Target, a RelE/ParE family toxin of a type II toxin-antitoxin system from Alphaproteobacteria: MQVIFTPRALQHIENLHAYLTDQASELTADRYVGRIVAYCQRLDVFPLRGTRRDDIIPGLRIIGFEHRVNIAFIATAETVLIEGVFYGGQDYEASFREPE

Starting antibody Fv: VH: EVQLQQSGPELVKPGASVKVSCKASGYTSDYQSFYWVKQNHGESLEWIAYIFEYTDRSFYNQKFQGKATVTLDKSSSTAFMHLNSLTSEDSAVYYCARDYAYFIFWGQGTLVTVSA VL: QAVVTQESALTTSPGETVTLTCRSSTGAITEDNDPNWVQEKPDHLFSGLIGVNNSRAPGVPARFSGSLTGDKAVLTITGAQTEDEAIYFCALVLGNSLVFGGGTKLTVL

Structure prediction before any mutation:
Amino acid sequence: MQVIFTPRALQHIENLHAYLTDQASELTADRYVGRIVAYCQRLDVFPLRGTRRDDIIPGLRIIGFEHRVNIAFIATAETVLIEGVFYGGQDYEASFREPE
Amino acid sequence: EVQLQQSGPELVKPGASVKVSCKASGYTSDYQSFYWVKQNHGESLEWIAYIFEYTDRSFYNQKFQGKATVTLDKSSSTAFMHLNSLTSEDSAVYYCARDYAYFIFWGQGTLVTVSA
Amino acid sequence: QAVVTQESALTTSPGETVTLTCRSSTGAITEDNDPNWVQEKPDHLFSGLIGVNNSRAPGVPARFSGSLTGDKAVLTITGAQTEDEAIYFCALVLGNSLVFGGGTKLTVL
């Protein structure tokens, strides 16, 4: 099973990295983003985790990471598609209603 | 799961340079750092530098600025540390390390001996 | 200029519980400092024991545990064994630096 990041999810990761670099340090940002990506890459092991949010996007699941991040993803038979990475109290529902 | 294999020991004369390699295998991503650490005779550890694979940016302990240069070959997942203008004070075991997820994985060390 | 301080040496006996501490000169250690514990065994054999959020590394015995207590990071070995005789380093992320403690030499007699 393959884990793929959408361009929007990659942009979310870039934004989070920049934010953490500014709020803490680049080393902290590097390490935190590294853990998020490693976690996402393991979602194929048990891909039917998290809370279902079919009301937003059919097949969408939301799972928390370290109480600070919500990861939005869709699992198919062959692929786990990472749709977004949201920090703190970001309104991920609004993000999915906007054009990419 | 992450394994790091360092290059072999170096015996060199003062004023020479050495280049230590560190090849990573196992779980990898573009969002990991390589760290370089010196273990002194008294067994203390000093962080030398790190390089983050995604940004290709490196940061140095001020003590090692001008002494060490770190680089990364992404295609082979191999990190390098170049030490220049060696003196007997540079004789030590040098480690690479790599973070992955929650953990730090260590190489086996590379003994560098600077002998007049 | 941050300094990370550990006990220089501790002696324990098999079956005893021993506690190693790690303090930062910059203030209280929090989860944001990514406290890590590393074991050095003879012949410069380094292995990670405790990682971020006090996670135990794969294959590390359950007798090893990490915690944050007061202002410090703590490594606890519950029921020490003779094979646990080693040097234990803590490492902290402080700013853009990875800062090591001086290491604690644990003797198990």
């Amino acid at each position: 099973m393959q884990v793929i990041f959408t361009p929007r999810a990659l942009q979310h990761i870039e934004n989070l990295h920049a934010y953490l670099t500014d709020q803490a340090s680049e080393l902290t940002a590097d390490r935190y983003v590294g853990r998020i990506v490693a976690y996402c890459q393991r979602l194929d092991v048990f891909p039917l985790r998290g809370t279902r949010r079919d009301d937003i996007i059919p097949g969408l699941r939301i799972i928390g990471f370290e109480h600070r991040v919500n990861i939005a993803f869709i699992a198919t038979a062959e692929t786990v598609l990472i749709e977004g990475v949201f920090y703190g109290g970001q309104d991920y529902e609004a993000s999915f209603r906007e054009p990419e | 799961e992450v394994q790091l294999q360092q290059s072999g020991p170096e015996l060199v004369k003062p004023g020479a340079s050495v280049k230590v390699s560190c090849k990573a295998s196992g779980y990898t991503s573009d969002y990991q750092s390589f760290y370089w650490v010196k273990q002194n005779h008294g067994e203390s550890l000093e962080w030398i530098a790190y390089i983050f694979e995604y940004t290709d940016r490196s940061f140095y302990n001020q003590k090692f600025q001008g002494k060490a240069t770190v680089t990364l070959d992404k295609s082979s997942s191999t990190a390098f540390m170049h030490l220049n203008s060696l003196t007997s004070e540079d004789s030590a075991v040098y480690y690479c390390a790599r973070d992955y997820a929650y953990f730090i994985f260590w190489g086996q060390g590379t003994l560098v001996t600077v002998s007049a | 200029q941050a300094v990370v301080t550990q006990e220089s040496a501790l002696t324990t006996s098999p079956g005893e519980t021993v506690t190693l501490t790690c303090r930062s000169s910059t203030g209280a250690i929090t989860e944001d400092n990514d406290p890590n514990w590393v074991q050095e065994k003879p012949d410069h054999l380094f292995s990670g024991l405790i990682g971020v959020n006090n996670s135990r590394a794969p294959g590390v015995p359950a007798r090893f545990s990490g915690s944050l207590t007061g202002d410090k990071a703590v490594l606890t070995i519950t029921g020490a064994q003779t094979e646990d005789e080693a040097i234990y380093f803590c490492a902290l992320v402080l700013g853009n630096s990875l800062v090591f403690g001086g290491g604690t030499k644990l003797t198990v007699l």

The site was largely helical, running from Glu26 to Arg42 and taking in Glu14, with the loop residues Ser25 and Glu66 and the strand residues Phe65 and Arg68 alongside. Antibody residues carry H: (heavy) or L: (light) and are numbered sequentially along each chain; target residues have no prefix. All structures and outcomes were computed, and none was measured in an assay. Each variant was built on and compared with the reference, the best design up to that point.

## Variant 1

H:Y102F with L:N96I shifted predicted binding sharply downward. H:Tyr102 had hydrogen-bonded to Glu66, and L:Asn96 to the backbone of Glu26 and Leu27. Neither new side chain could make such bonds, and no reliable binding mode emerged.

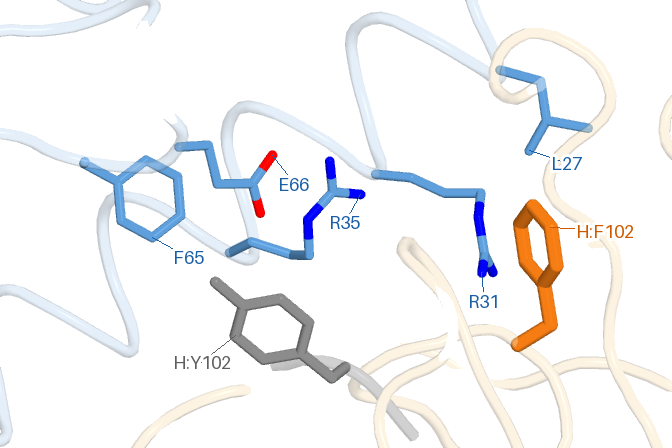
H:Y102F overlaid on the reference pose near Arg35, Phe65 and Glu66, with the old side chain gray, the new one orange and target residues blue. Only one of the repeated predictions is pictured each time, with dashes for its possible hydrogen bonds; some don't hold up in repeat predictions, and the text doesn't count them.

## Variant 2

Swapping in H:Y100L and L:L98V gave a much weaker predicted binder. H:Tyr100 had rested against Ala38, while L:Leu98 only grazed Leu27. Both replacements were smaller, but the modelled complex was too uncertain to show which mattered.

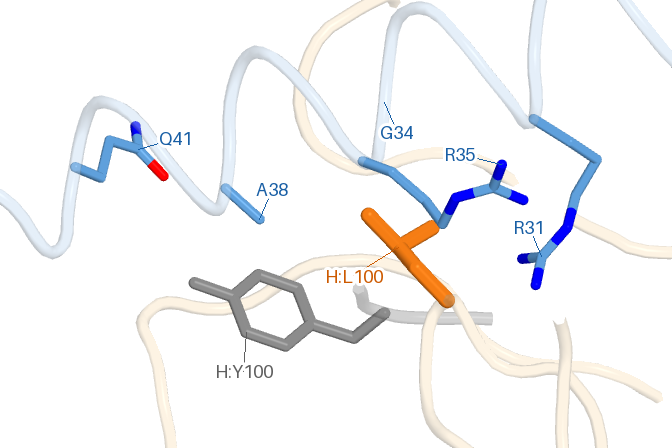
H:Y100L near Gly34, Arg35 and Ala38.

## Variant 3

Modelling placed H:Y35Q with L:V52I far below the reference. H:Tyr35 had hydrogen-bonded to Arg31, and L:Val52 had lain against Arg35. Changing the neighbors of both arginines may have disturbed the fit, although the variant could not be docked with confidence.

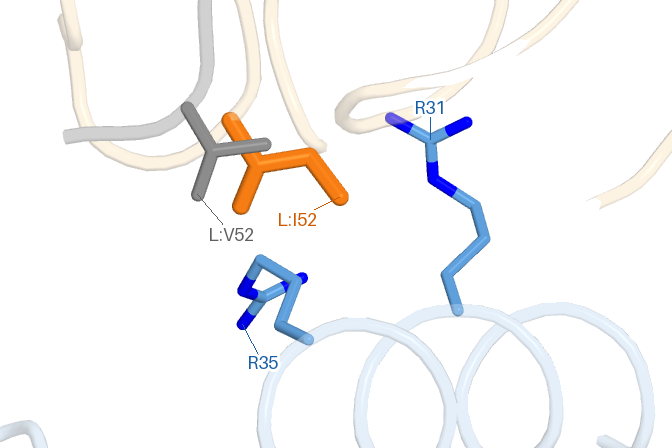
L:V52I overlaid on the reference pose near Arg31 and Arg35.

## Variant 4

With H:Y35F and H:F52Y, engagement was expected to be severely impaired. The first mutation removed the hydroxyl bonded to Arg31; the second added one to the ring lying against Asp30. No dependable structure was available to separate their effects.

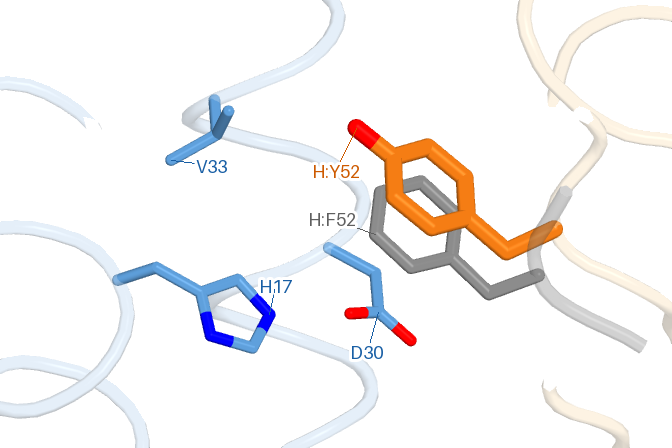
H:F52Y overlaid on the reference pose near His17, Asp30 and Val33.

## Variant 5

With H:Y54H and L:S97A in place, predicted binding was much stronger, and both were carried forward. H:His54 in CDR-H2 kept the tyrosine's hydrogen bond to Glu14, while H:Tyr31 newly reached Ile13 and Glu14. The smaller ring may have let that neighbor settle closer. L:Ala97, like the serine, only brushed Leu27, but a contribution could not be excluded.

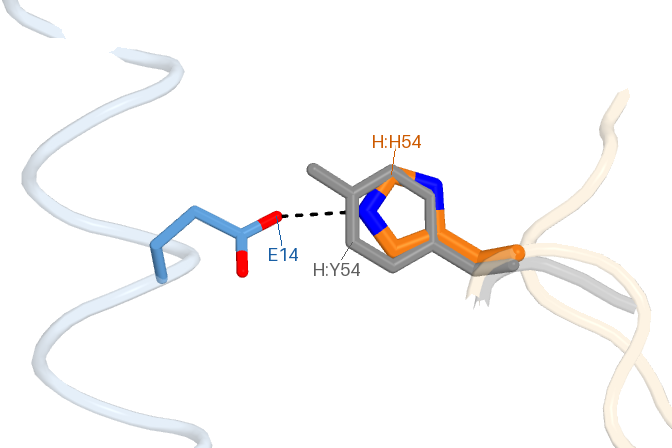
H:Y54H beside Glu14.

## Variant 6

The interaction made by the H:F52N, H:T55D variant lost much of its computed strength. H:Asn52 traded ring packing on Asp30 for a hydrogen bond, and H:Asp55 put a negative charge near that same carboxylate, probably causing repulsion. The antibody shifted, and H:Tyr31 lost Ile13, Glu14 and Val33.

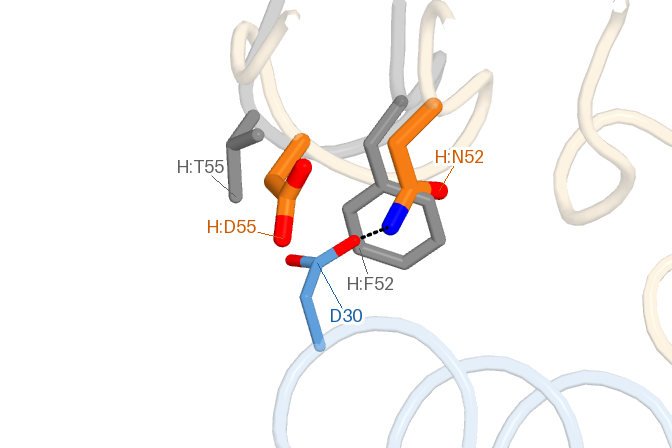
H:F52N and H:T55D near Asp30, with the reference overlaid on the new pose.

## Variant 7

H:T28I and H:D99E, placed in the reference, moved predicted binding strongly downward. H:Ile28 lost the threonine's faint contact with Gln41. H:Glu99 retained the salt bridge to Arg31, but its extra length may have displaced the antibody, since backbone hydrogen bonds from H:Tyr50 to Leu27 and L:Asn96 to Glu26 disappeared.

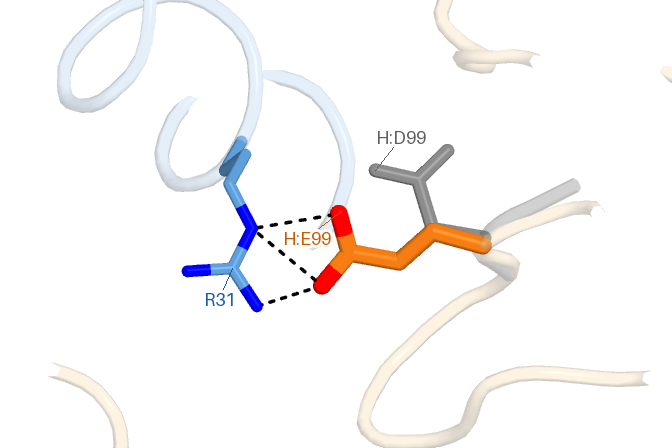
H:D99E beside Arg31.

## Variant 8

Introducing H:Y31I and H:R57H produced a far weaker binder in the model, with no reliable placement on the target. H:Tyr31 had covered Ile13, Val33 and Val37 and bonded to Glu14; H:Arg57 had formed a salt bridge with Glu26. The shorter replacements probably could not reproduce these contacts.

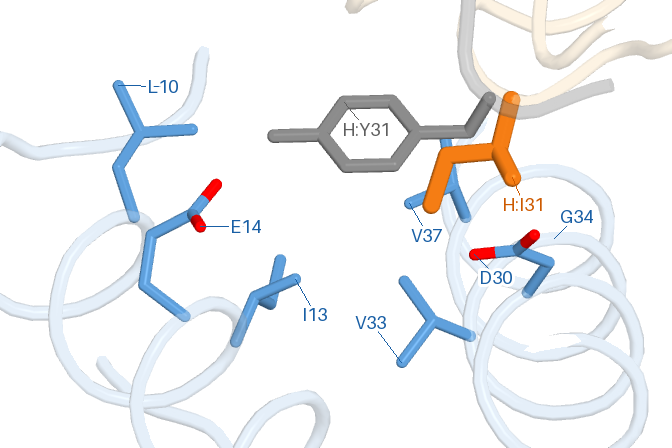
H:Y31I overlaid on the reference pose near Ile13, Glu14, Val33 and Val37.

## Variant 9

The prediction for H:F59V with L:N36Y fell below the reference. H:Val59 only skimmed Glu26, where the phenylalanine had packed, and L:Tyr36 lost the asparagine's marginal contact with Arg31. Despite some new packing elsewhere, hydrogen bonds from H:Tyr31 to Glu14 and L:Asn96 to Glu26 were lost.

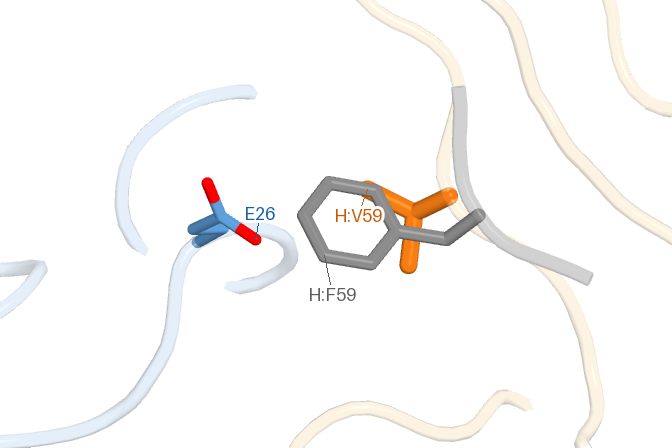
H:F59V beside Glu26.

## Variant 10

When the antibody took on H:S29G and L:G95S, its modelled engagement was greatly impaired, and its position became uncertain. H:Ser29 had lightly touched Val37 and Gln41, whereas L:Gly95 had bonded to Ser25 through its backbone. Moving glycines into and out of loops may have altered their shapes.

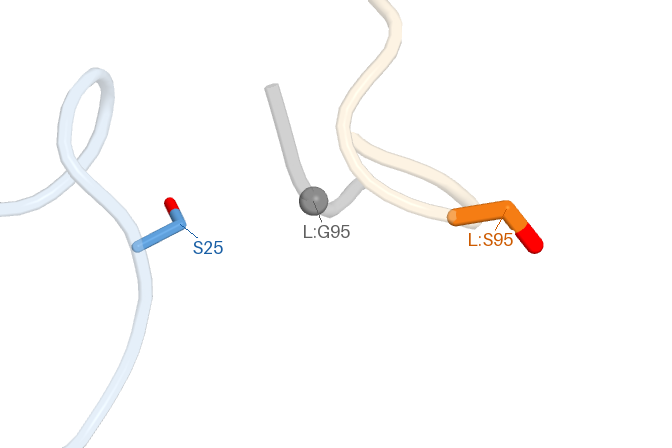
L:G95S overlaid on the reference pose near Ser25.

## Variant 11

With H:S33I and H:Y35H, predicted binding was stronger, and the pair joined the reference. H:Ile33 in CDR-H1 packed against Asp30 and Arg31, where serine had made no stable contact. H:His35 exchanged the hydrogen bond to Arg31 for contact with Leu27, and H:Phe52 reached Val33. The added packing apparently outweighed the losses, which included the contacts of H:Tyr31 with Ile13 and Glu14.

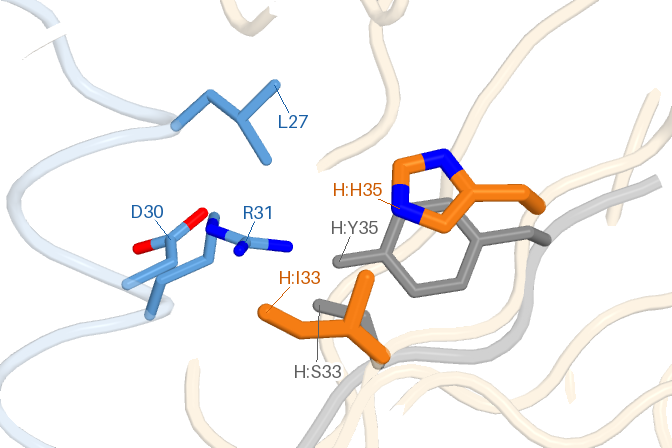
H:S33I and H:Y35H near Leu27, Asp30 and Arg31.

## Variant 12

The H:F52L, H:Y102H variant lost predicted strength against the reference. H:Leu52 kept Asp30 but not Val33, and H:His102 stayed on Arg35 without bonding to Glu66. H:His54 also lost its bond to Glu14. Smaller side chains may have covered the surface less well.

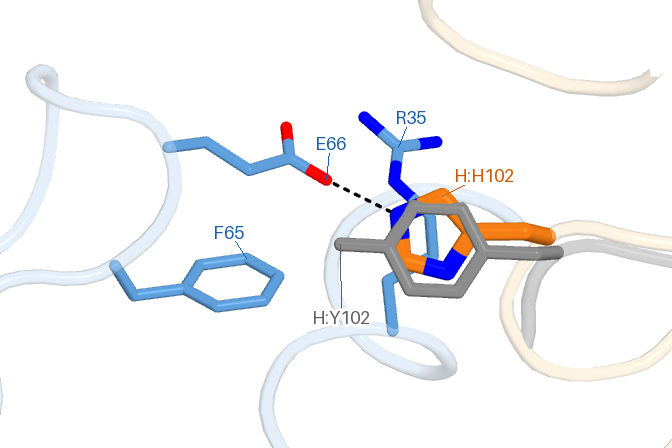
H:Y102H near Arg35, Phe65 and Glu66.

## Variant 13

H:F103H with L:P35V shifted predicted binding favorably, and both were retained. Neither position made stable contact with the target before or after. H:Tyr100, however, gained packing on Gly34 and a hydrogen bond to the Ala38 backbone, suggesting an indirect adjustment of CDR-H3. The same contacts had appeared in variant 12, so they did not fully explain the gain.

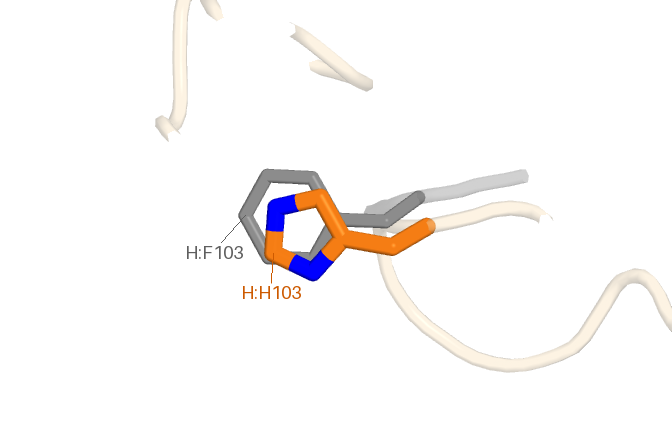
H:F103H, with no target residue close enough to be drawn.

## Variant 14

Substituting H:F52L and H:Y102G yielded a much weaker predicted binder. H:Leu52 touched Glu26 as well as Asp30, but H:Gly102 lost the Glu66 bond and nearly all contact with Arg35. H:Tyr50 also lost its bonds to Leu27 and Asp30. The larger drop than in variant 12, albeit from a different reference, suggested that a ring at H:102 mattered.

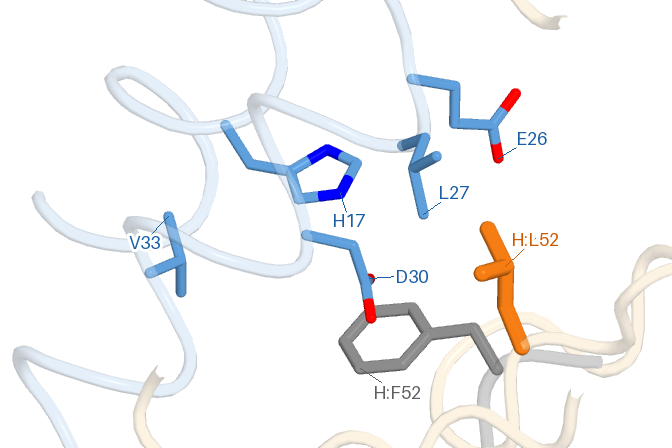
H:F52L near Glu26, Asp30 and Val33.

## Variant 15

Calculation put H:Y50M with H:F52R far below the reference. H:Met50 still packed on Leu27 but lacked the hydroxyl that had bonded to its backbone and to Asp30. H:Arg52 formed salt bridges with Glu26 and Asp30 and a hydrogen bond to His17, yet L:Asp34 lost its salt bridge to Arg35. The new charge pairs apparently did not compensate.

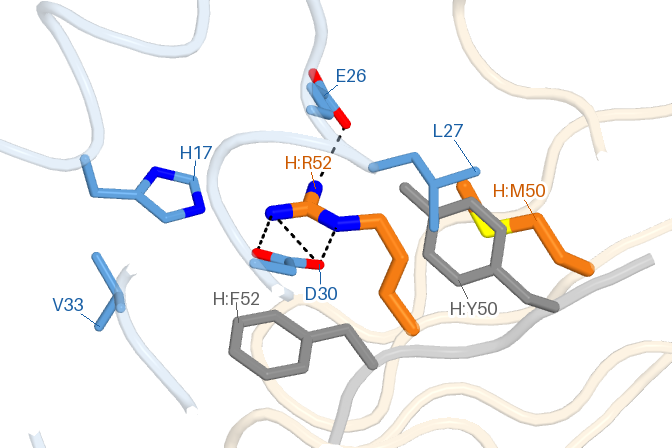
H:F52R and H:Y50M near His17, Glu26, Leu27 and Asp30.

## Variant 16

With H:F59V and H:Y102F, engagement was expected to be preserved, and the reference was left unchanged. H:Val59 again lost most contact with Glu26. H:Phe102 gave up the Glu66 bond but stayed on Arg35 and reached Phe65. This tolerance pointed toward L:N96I and L:N36Y as the liabilities in variants 1 and 9, although the backgrounds differed.

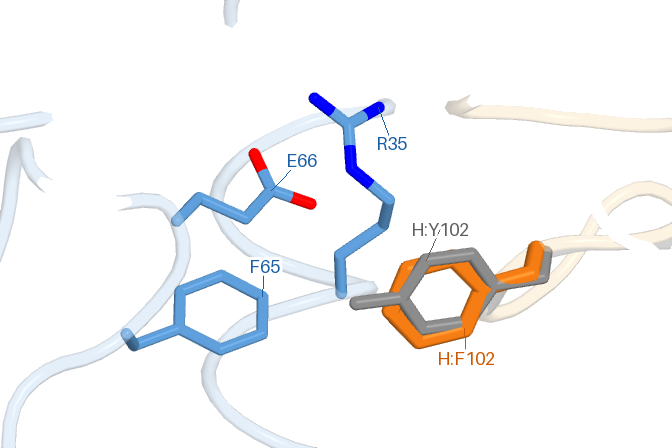
H:Y102F near Arg35, Phe65 and Glu66.

## Variant 17

With H:Y100E and L:D32E in place, computed binding was weaker. H:Glu100 lost the tyrosine's contacts with Gly34 and Ala38, a flat patch probably better suited to a ring than a charge. L:Glu32, though still acidic, no longer formed the salt bridge to Arg68.

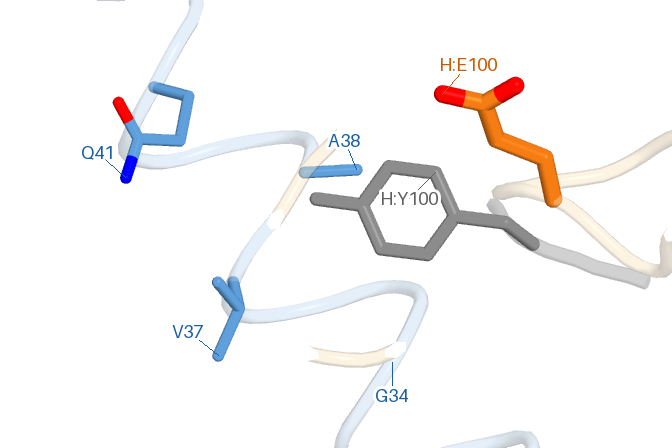
H:Y100E near Gly34, Val37 and Ala38.

## Final design and target preferences

The best design was variant 13, which carried H:S33I, H:Y35H, H:Y54H, H:F103H, L:P35V and L:S97A. It had a confidently modelled interface and was predicted to bind far better than the starting antibody.

Final sequence: VH: EVQLQQSGPELVKPGASVKVSCKASGYTSDYQIFHWVKQNHGESLEWIAYIFEHTDRSFYNQKFQGKATVTLDKSSSTAFMHLNSLTSEDSAVYYCARDYAYHIFWGQGTLVTVSA VL: QAVVTQESALTTSPGETVTLTCRSSTGAITEDNDVNWVQEKPDHLFSGLIGVNNSRAPGVPARFSGSLTGDKAVLTITGAQTEDEAIYFCALVLGNALVFGGGTKLTVL

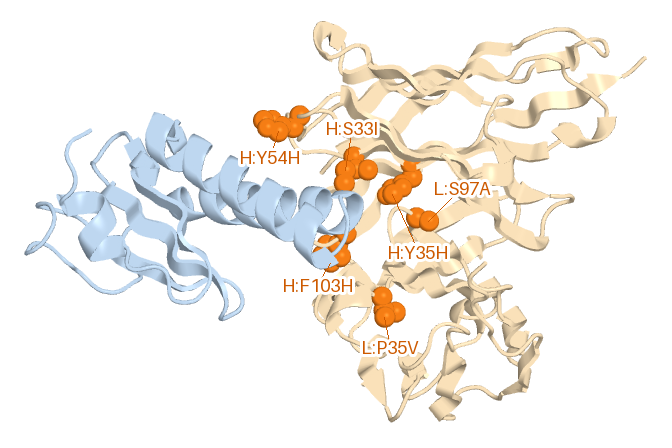
The final complex, with the target pale blue, the antibody pale orange and side chains differing from the start as orange spheres.

Because mutations were made in pairs, preferences at single positions remained inferences. The predictions favored short acidic side chains facing the target's arginines: H:Asp99 and L:Asp34 at Arg31, L:Asp34 at Arg35, and L:Asp32 at Arg68. Opposite the acidic residues, they favored H:Arg57 at Glu26 and a compact hydrogen-bonding histidine at H:54 for Glu14.

Along the helix, they favored aromatic and hydrophobic cover: H:Tyr31 on Val33 and Val37, H:Ile33 on Asp30 and Arg31, H:Phe52 on Asp30, H:Tyr100 on Gly34 and Ala38, and tyrosine or phenylalanine at H:102 on Arg35. H:Tyr50, L:Gly95 and L:Asn96 secured the Ser25 to Leu27 segment through hydrogen bonds, while H:59 appeared more permissive.

The models argued against lengthening the aspartates to glutamate, placing negative charge beside Asp30 or over Ala38, replacing H:Phe52, stripping the ring from H:102, and giving up the backbone hydrogen bonds around Leu27.